The target was a bacterial protein containing a DUF695 domain. Its site comprised the edge and face of a β-sheet, with flanking helices and loops.

Target sequence: MNLKKEQKNNVKKKGVIGRYYQNGQPVIVSFENGLPHTRIRNKYAFLTVISWQYNGATNNGMPNEFENKKMVKFEQAIDSFFEPSENIHWAYNRTGNNLKEFIFYISSQSQFMESFNSILATHERYPIKIKFYEDPNWTELAKLIEDFKN

Starting 71-residue minibinder: MRNFTIIFKSDDGDIIKISPVLKDGNEEKILKVLKKVSGLDDEQIKSLEKEFKENKYFIIEFLTQLKRLLR

Folding the sequences together gives this model.
């Protein structure tokens, strides 16, 4: 059942929390439900995927409280530095099946890594991997938005 | 105030959309609002309550993401 209020107010970007299932386990996504202007997309042309693998075997694929606290500490550090910055745009988080992904669009890989390493220099090591892809049309975020339109 | 939408997608492909209207000072009551949102039938509400009740770590992660969106 669709609530009609949402479609009537299509002018502003919204955050979305979605839940779907993969391999019989829940997956939570949170994302920006809109693409910025093409000028912004072309400027922030690198998809940046930070992957955090954890053991969720006894938690239906979700992080336990200990892991969640570390993930929150990690994300707060990243957000507090990057939210006032115009060099990075958060796109979405995906959590489930023993994996949490933090996804951004950035303008420069080297500037991102310099800032990232500086921010986390005093932190413990987190079990993360970082990968960069060219995505000047923001197709990964667009696909996610489309998946939740129905 | 940031608007947000909650979308649950079932194994059958059914989609439940909830667009809470938040008034000043009520963001911490989002879960209570979800339980009272009009437009869900009794079975949909029961299914949502079951998932929150049976999966402690799902609700922790869900609330983590919600708090971030409301920032």
């Amino acid at each position: 059942m669709n609530l009609k209020k949402e479609q009537k107010n299509n002018v502003k970007k919204k955050g979305v929390i979605g839940r779907y299932y993969q391999n019989g386990q829940p997956v939570i996504v949170s994302f920006e439900n809109g693409l910025p202007h093409t000028r912004i997309r072309n400027k922030y042309a690198f998809l940046t995927v930070i992957s955090w693998q954890y053991n969720g075997a006894t938690n239906n694929g979700m992080p336990n409280e200990f892991e969640n606290k570390k993930m929150v500490k990690f994300e707060q550090a990243i957000d507090s530095f990057f939210e006032p910055s115009e060099n990075i745009h958060w796109a979405y988080n995906r959590t489930g099946n023993n994996l949490k992904e933090f996804i951004f669009y950035i303008s420069s890989q080297s500037q991102f890594m310099e800032s990232f390493n500086s921010i986390l220099a005093t932190h413990e090591r987190y079990p993360i991997k970082i990968k960069f892809y060219e995505d000047p049309n923001w197709t990964e975020l667009a696909k996610l938005i489309e998946d939740f339109k129905n | 105030m940031r608007n947000f939408t909650i979308i649950f997608k079932s194994d059958d492909g059914d989609i439940i959309k909830i667009s809470p209207v938040l008034k000043d000072g009520n963001e911490e009551k989002i879960l209570k609002v979800l339980k009272k949102v009009s437009g869900l039938d009794d079975e949909q509400i029961k299914s949502l309550e079951k998932e929150f009740k049976e999966n402690k770590y799902f609700i922790i992660e869900f609330l983590t993401q919600l708090k971030r969106l409301l920032r």

The binder's first strand paired with the target backbone at G15, I17 and R19. Its third helix lay across target I17, I28, S30 and W90 and reached the acidic E75 and D79. All complexes were modeled, and all binding outcomes were predicted from them rather than measured. Each mutant was made from, and compared with, the running best.

Mutant 1 (N3D, I7V, D11Q) outperformed the starting design in silico and became the running best. Binder D3 packed against target K14 and formed a backbone hydrogen bond with G15, both of which N3 had only grazed. The smaller V7 kept the strand pairing and contact with target F148 but lost V16, while Q11, like D11, rested against target Y21. Longer strand pairing may have helped, although no mutation was tested alone.

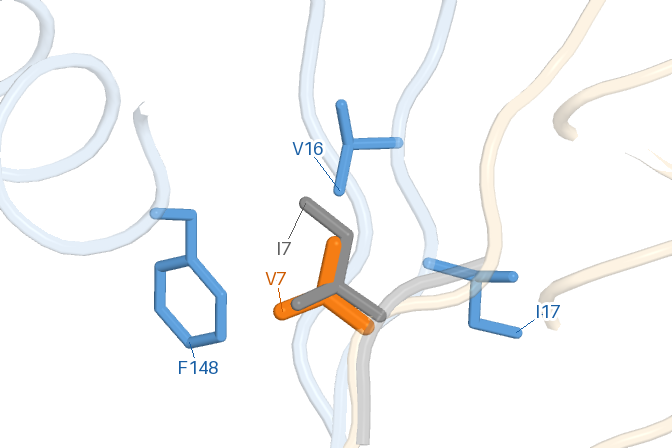
I7V is shown with target V16, I17 and F148, with the old side chain in gray, the new one in orange and target residues in blue. Here and below, any dashes link polar atoms that lie close in one sampled model; the text goes by what most predictions agree on, which may be fewer bonds.

Mutant 2 (F4V, S19D) was about level with the running best by the score and was not retained. On the first strand, valine, like phenylalanine, only brushed target G15 and I17, and binder loop residue 19 lost a marginal contact with target K14. Neither position had contributed much contact to this complex.

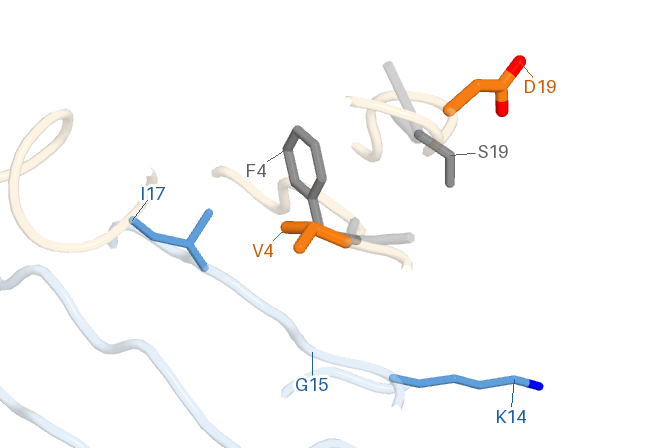
F4V and S19D are shown with target K14, G15 and I17.

Mutant 3 (V7Y, Q65D) was strongly disfavored by the calculation and could not be placed reliably on the target. Binder V7 had sat against target F148, while Q65 had hydrogen-bonded to target I28, S30 and T95. Tyrosine may have crowded the paired strand, or the shorter, charged aspartate may have failed to sustain those bonds.

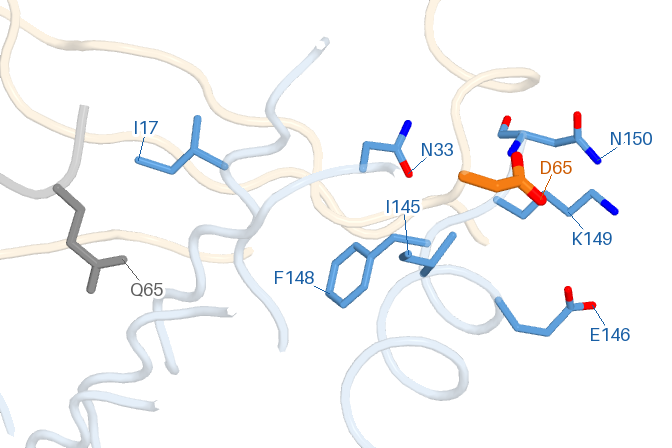
Q65D is overlaid on the earlier design's pose, with target residues including I17, N33 and F148.

Mutant 4 (R2D, I60N) was predicted to diminish binding. Binder R2 had contacted target K13 and formed a salt bridge with E32, whereas D2 found no stable partner. On the third helix, N60 retained little of the isoleucine's packing against target E65 and N68. Either loss could account for the result.

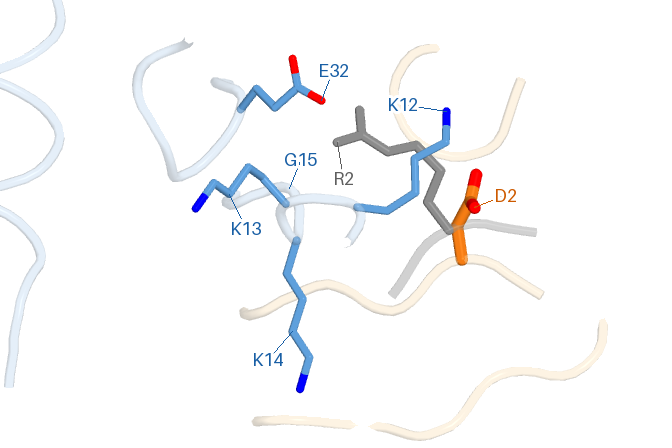
R2D is shown with target K12 to G15 and E32.

For mutant 5 (F4V, N55D, Y57G), predicted binding was essentially unchanged, and the running best stood. Binder V4 packed against target I17, and D55 gained a hydrogen bond to target N60. Glycine gave up the tyrosine's packing against target N59 and N64, suggesting that the ring was dispensable or that the gains offset its removal.

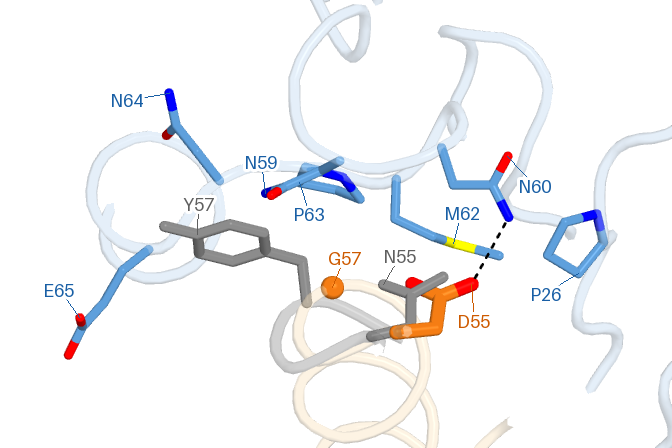
Y57G and N55D are shown with target residues including N59, N60 and N64.

Mutant 6 (Q11E, E51R, Y57R) was far inferior by the score. On the binder's second helix, E51 had formed a salt bridge with target R19 and a hydrogen bond with Y21; arginine instead brought a positive charge close to R19. Binder E11 and R57 kept their predecessors' packing partners. Repulsion was thus a plausible cause, although binder K56 and I60 also lost contacts.

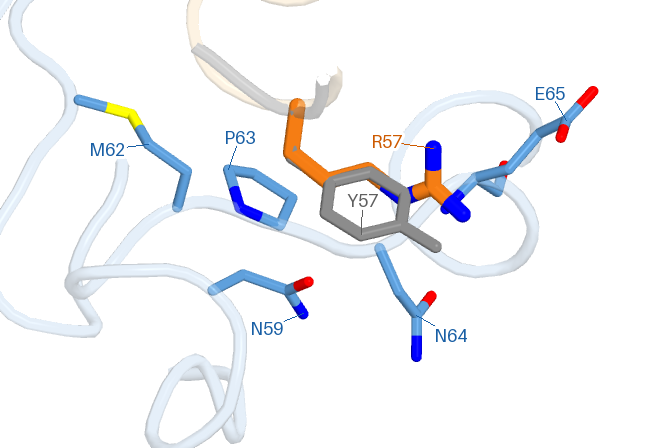
Y57R is shown with target N59 and M62 to E65.

Mutant 7 (R2D, L69V) underperformed in silico. Binder D2 again forfeited the contacts with target K13 and E32. Near the end of the third helix, L69 had packed against target G15, V16 and W90, but the shorter valine reached only G15 and S30. Two declines sharing R2D cast suspicion on that mutation without isolating it.

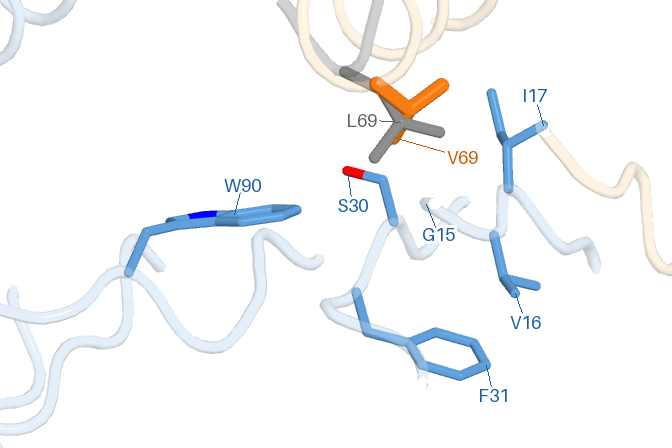
L69V is shown with target residues including G15, V16, S30 and W90.

Mutant 8 (D3N, Y57G, R71K) was neither favored nor disfavored by the calculation and was set aside. Binder N3 kept the backbone hydrogen bond to target G15, so that bond did not require aspartate. Binder G57 again shed packing against target N59 and N64, and K71 lost the arginine's salt bridge to target D79, with little net effect.

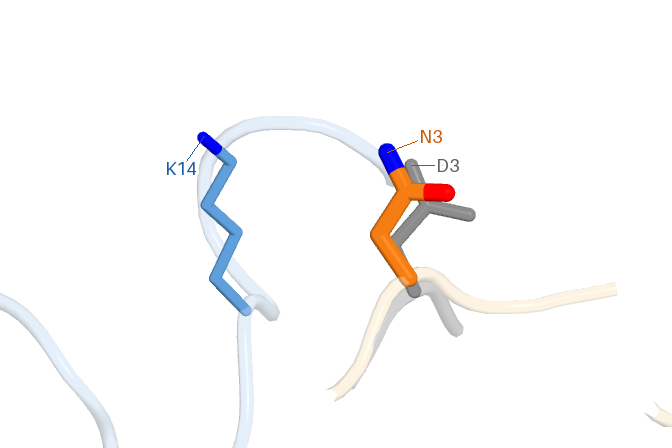
D3N is shown with target K14.

Mutant 9 (I6M, K17R, I30V) was predicted to boost binding, and all three mutations were carried forward. The flexible M6 packed against target I17, which isoleucine had scarcely reached, and binder F4 joined it there. On the second strand, R17 replaced the lysine's glancing contacts with hydrogen bonds to the backbone of target F148, K149 and N150, an arrangement suited to arginine's multiple donors. Binder position 30 remained outside the interface, making the other two mutations the likelier contributors.

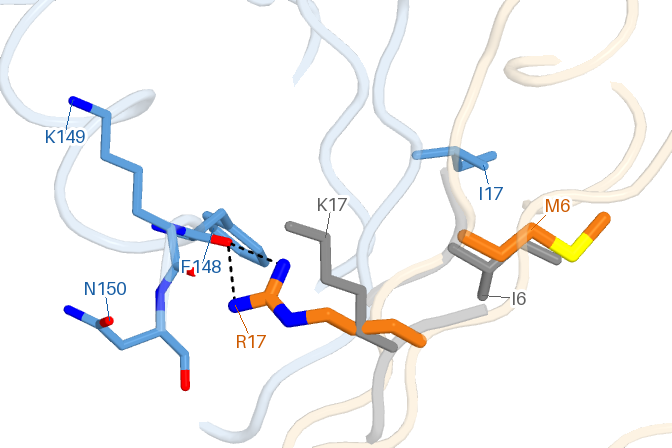
K17R and I6M are shown with target I17, F148, K149 and N150.

Mutant 10 (Q11S, L66K, R71A) greatly underperformed in silico, yielding no dependable binding arrangement. The original binder residues had contacted target Y21, I17 and the D79/E83 pair, respectively. Lysine would place a charge against the nonpolar target I17, a plausible liability, while alanine could not form the arginine's salt bridges.

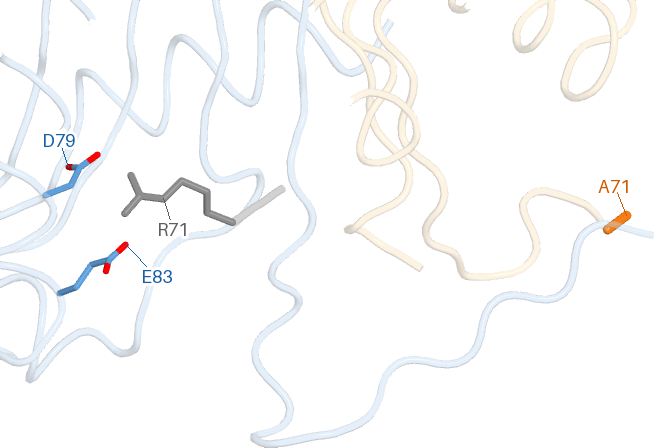
R71A is overlaid on the earlier design's pose, with target D79 and E83.

The calculation heavily disfavored mutant 11 (I15V, F62N, L69I), whose position on the target was left uncertain. Binder F62 had covered target I17 and I28, a hydrophobic surface poorly matched by a small polar asparagine. The other mutations were more conservative, but could have disturbed the packing of binder I15 against target N150 and of binder L69 against target G15 to I17 and W90.

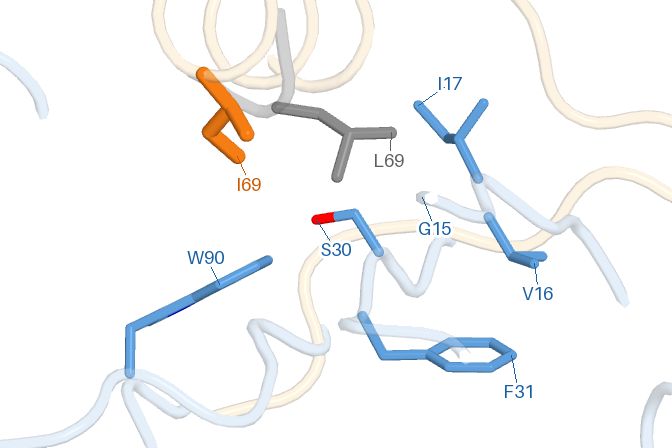
L69I is overlaid on the earlier design's pose, with target residues including G15 to I17 and W90.

Mutant 12 (R17M, F62L) was predicted to diminish binding sharply. Methionine, lacking side-chain hydrogen-bond donors, lost the arginine's hold on target F148 to N150. Binder L62 only skimmed target I17 and I28, and binder M6 also lost its packing there. Position 62 may therefore need bulk as well as hydrophobicity, although the two mutations were not separated.

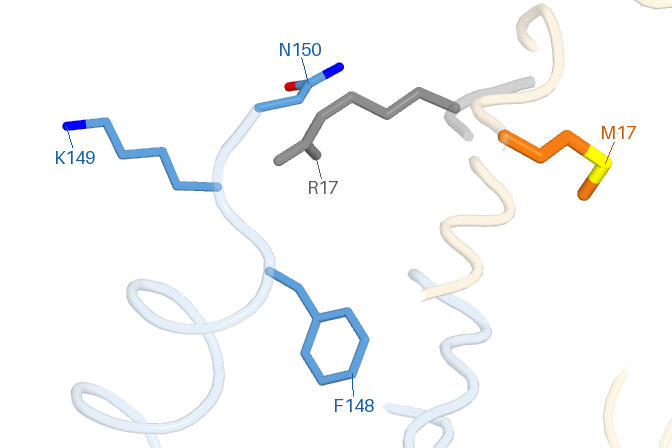
R17M is shown with target F148, K149 and N150.

By the score, mutant 13 (Q11E, Y57W, Q65R) was markedly inferior. Binder R65 gained a salt bridge to target E75, but lost the glutamine's hydrogen bonds to target I28, S30 and T95 and approached the like-charged K100. Binder E11 still met target Y21, and W57 exchanged target N64 for M62. The new salt bridge was probably a poor substitute for the hydrogen-bond network.

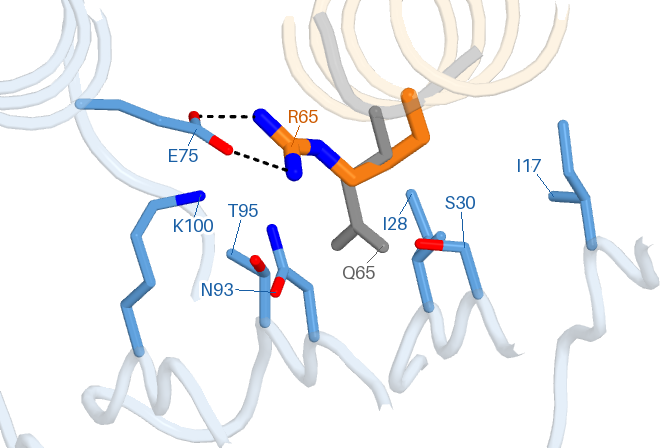
Q65R is shown with target residues including I28, S30, E75, T95 and K100.

Mutant 14 (Q11K, F58E) underperformed by a wide margin in silico. Binder K11 preserved the contact with target Y21. Binder F58 had packed against target R19, P26 and I28; glutamate formed a salt bridge with R19 while remaining against the other two. Losing the ring and placing a carboxylate on nonpolar side chains may have cost more than the ion pair returned.

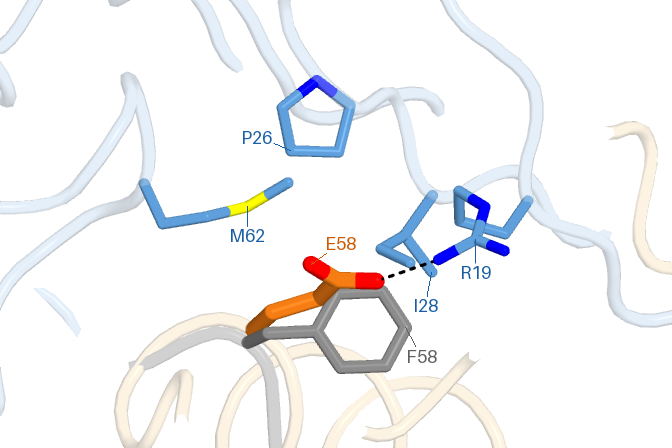
F58E is shown with target R19, P26, I28 and M62.

Mutant 15 (D3Y, I15L, F58S) was strongly disfavored by the calculation. Binder Y3 stayed against target K14 but lost the backbone bond to G15, while L15 kept contact with target N150. The small S58 touched target I28 and M62 but no longer covered R19 or P26. This again suggested a need for the ring, although reduced strand pairing could have contributed.

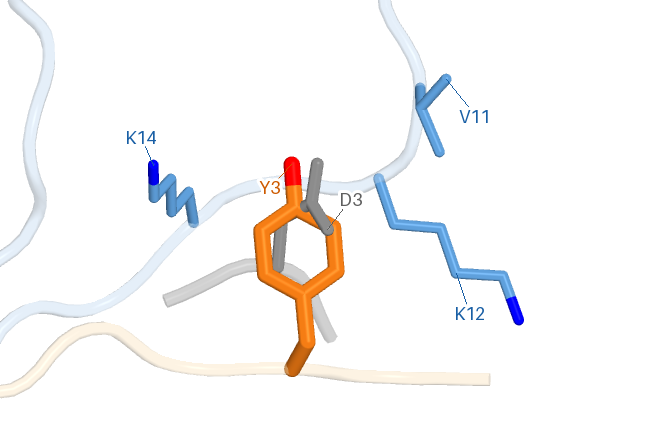
D3Y is shown with target V11, K12 and K14.

Mutant 16 (S19D, G25A) was superior by the score and became the running best. Where serine had grazed target K14, binder D19 packed against K13, placing an acid beside a lysine-rich loop. Binder D3 gained a backbone bond to target K14, and binder T5 met target K13. Position 25 made no stable target contact, but alanine may have stiffened its loop. S19D had brought no gain alongside F4V in mutant 2, so any benefit from it appeared to depend on context.

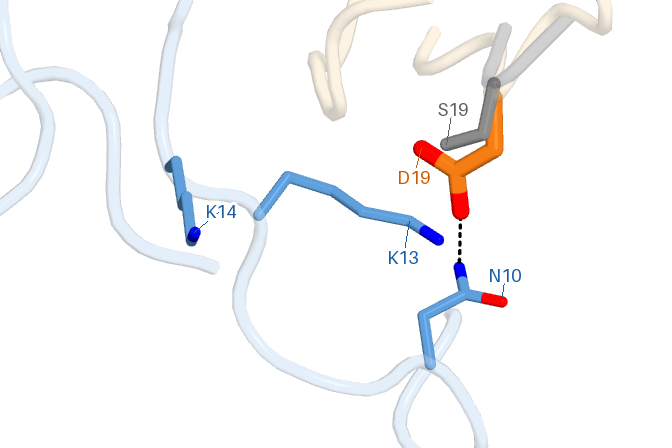
S19D is shown with target N10, K13 and K14.

Mutant 17 (K9F, S10A, R71Q) was predicted to diminish binding greatly, and the binder shifted on the target. Binder K9 had paired with the backbone of target R19, packed against Y20 and F148, and hydrogen-bonded to the D147 backbone; phenylalanine kept none of this. Binder position 10 remained marginal, and Q71 lost target D79. Since mutant 8 had tolerated losing that salt bridge, K9F was the likelier cause.

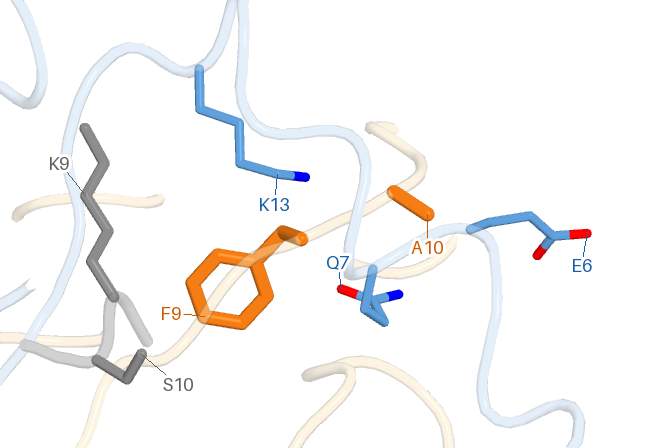
K9F and S10A are shown with target E6, Q7 and K13, with the old binder overlaid on the new pose.

Mutant 18 (V7D, F8Y, N55R) was far inferior by the score and gave no trustworthy complex. Binder V7 and F8 had packed against target F148 and R19, respectively, whereas N55 had hardly engaged target N60. Aspartate is charged and a poor strand former, so V7D may have disrupted the pairing, but there were no reliable contacts to confirm this.

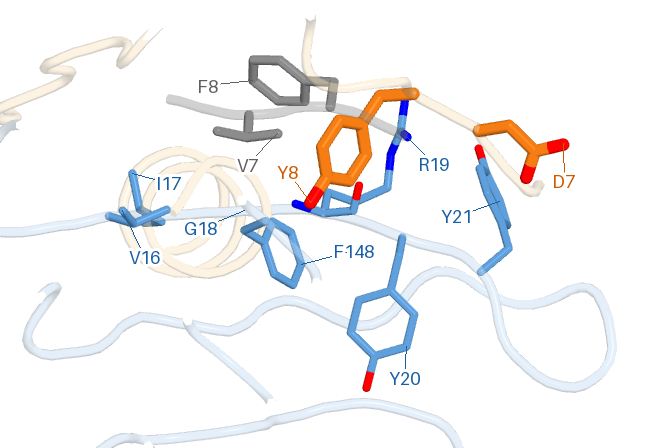
V7D and F8Y are overlaid on the earlier design's pose, with target V16 to Y21 and F148.

Mutant 19 (G39N, Y57G) roughly matched the running best in silico and was not adopted. Binder position 39 had no lasting target contact as either residue. Removing the tyrosine once more sacrificed packing against target N59 and N64 at no evident cost.

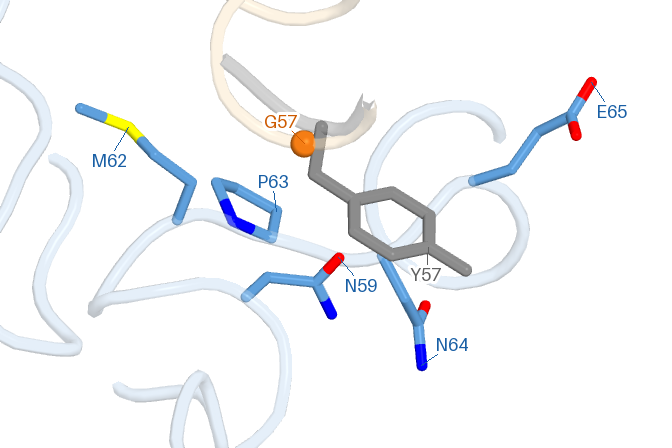
Y57G is shown with target N59 and M62 to E65.

The best design overall was mutant 16, which had accumulated N3D, I6M, I7V, D11Q, K17R, S19D, G25A and I30V. It far outperformed the starting design in silico, and its interface was predicted with confidence.

Final sequence: MRDFTMVFKSQDGDIIRIDPVLKDANEEKVLKVLKKVSGLDDEQIKSLEKEFKENKYFIIEFLTQLKRLLR

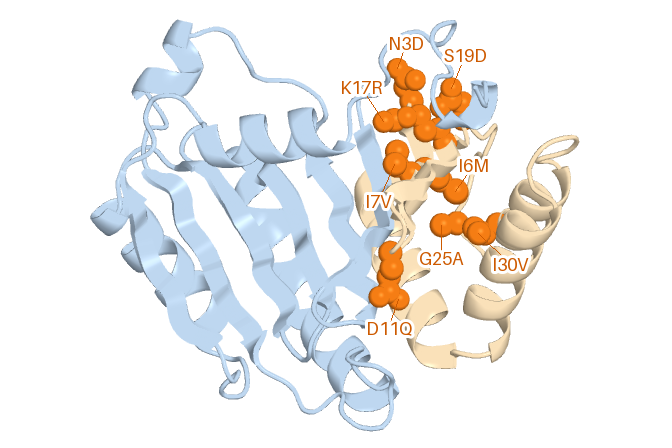
The final complex is shown with the target in pale blue, the binder in pale orange and side chains that differ from the start as orange spheres.

Because mutations were always combined, preferences at single positions remained inferences. The predictions favored a binder strand paired with target K14 to R19 through positions 3, 5, 7 and 9, with a compact nonpolar side chain at 7 and lysine at 9. They favored hydrophobic cover of target I17, P26 and I28, supplied by methionine at 6, phenylalanines at 58 and 62, and leucines at 66 and 69. The preferred polar residues were glutamine at 65 for target I28, S30 and T95, glutamate at 51 for target R19, arginine at 17 for the target's C-terminal backbone, and possibly aspartate at 19 beside target K13. Smaller residues were tolerated at binder positions 4 and 57, as was lysine at 71. The predictions argued against aspartate at 2, tyrosine or aspartate at 7, phenylalanine at 9, positive charge at 51, smaller or polar residues at 58 and 62, and charged residues at 65 and 66.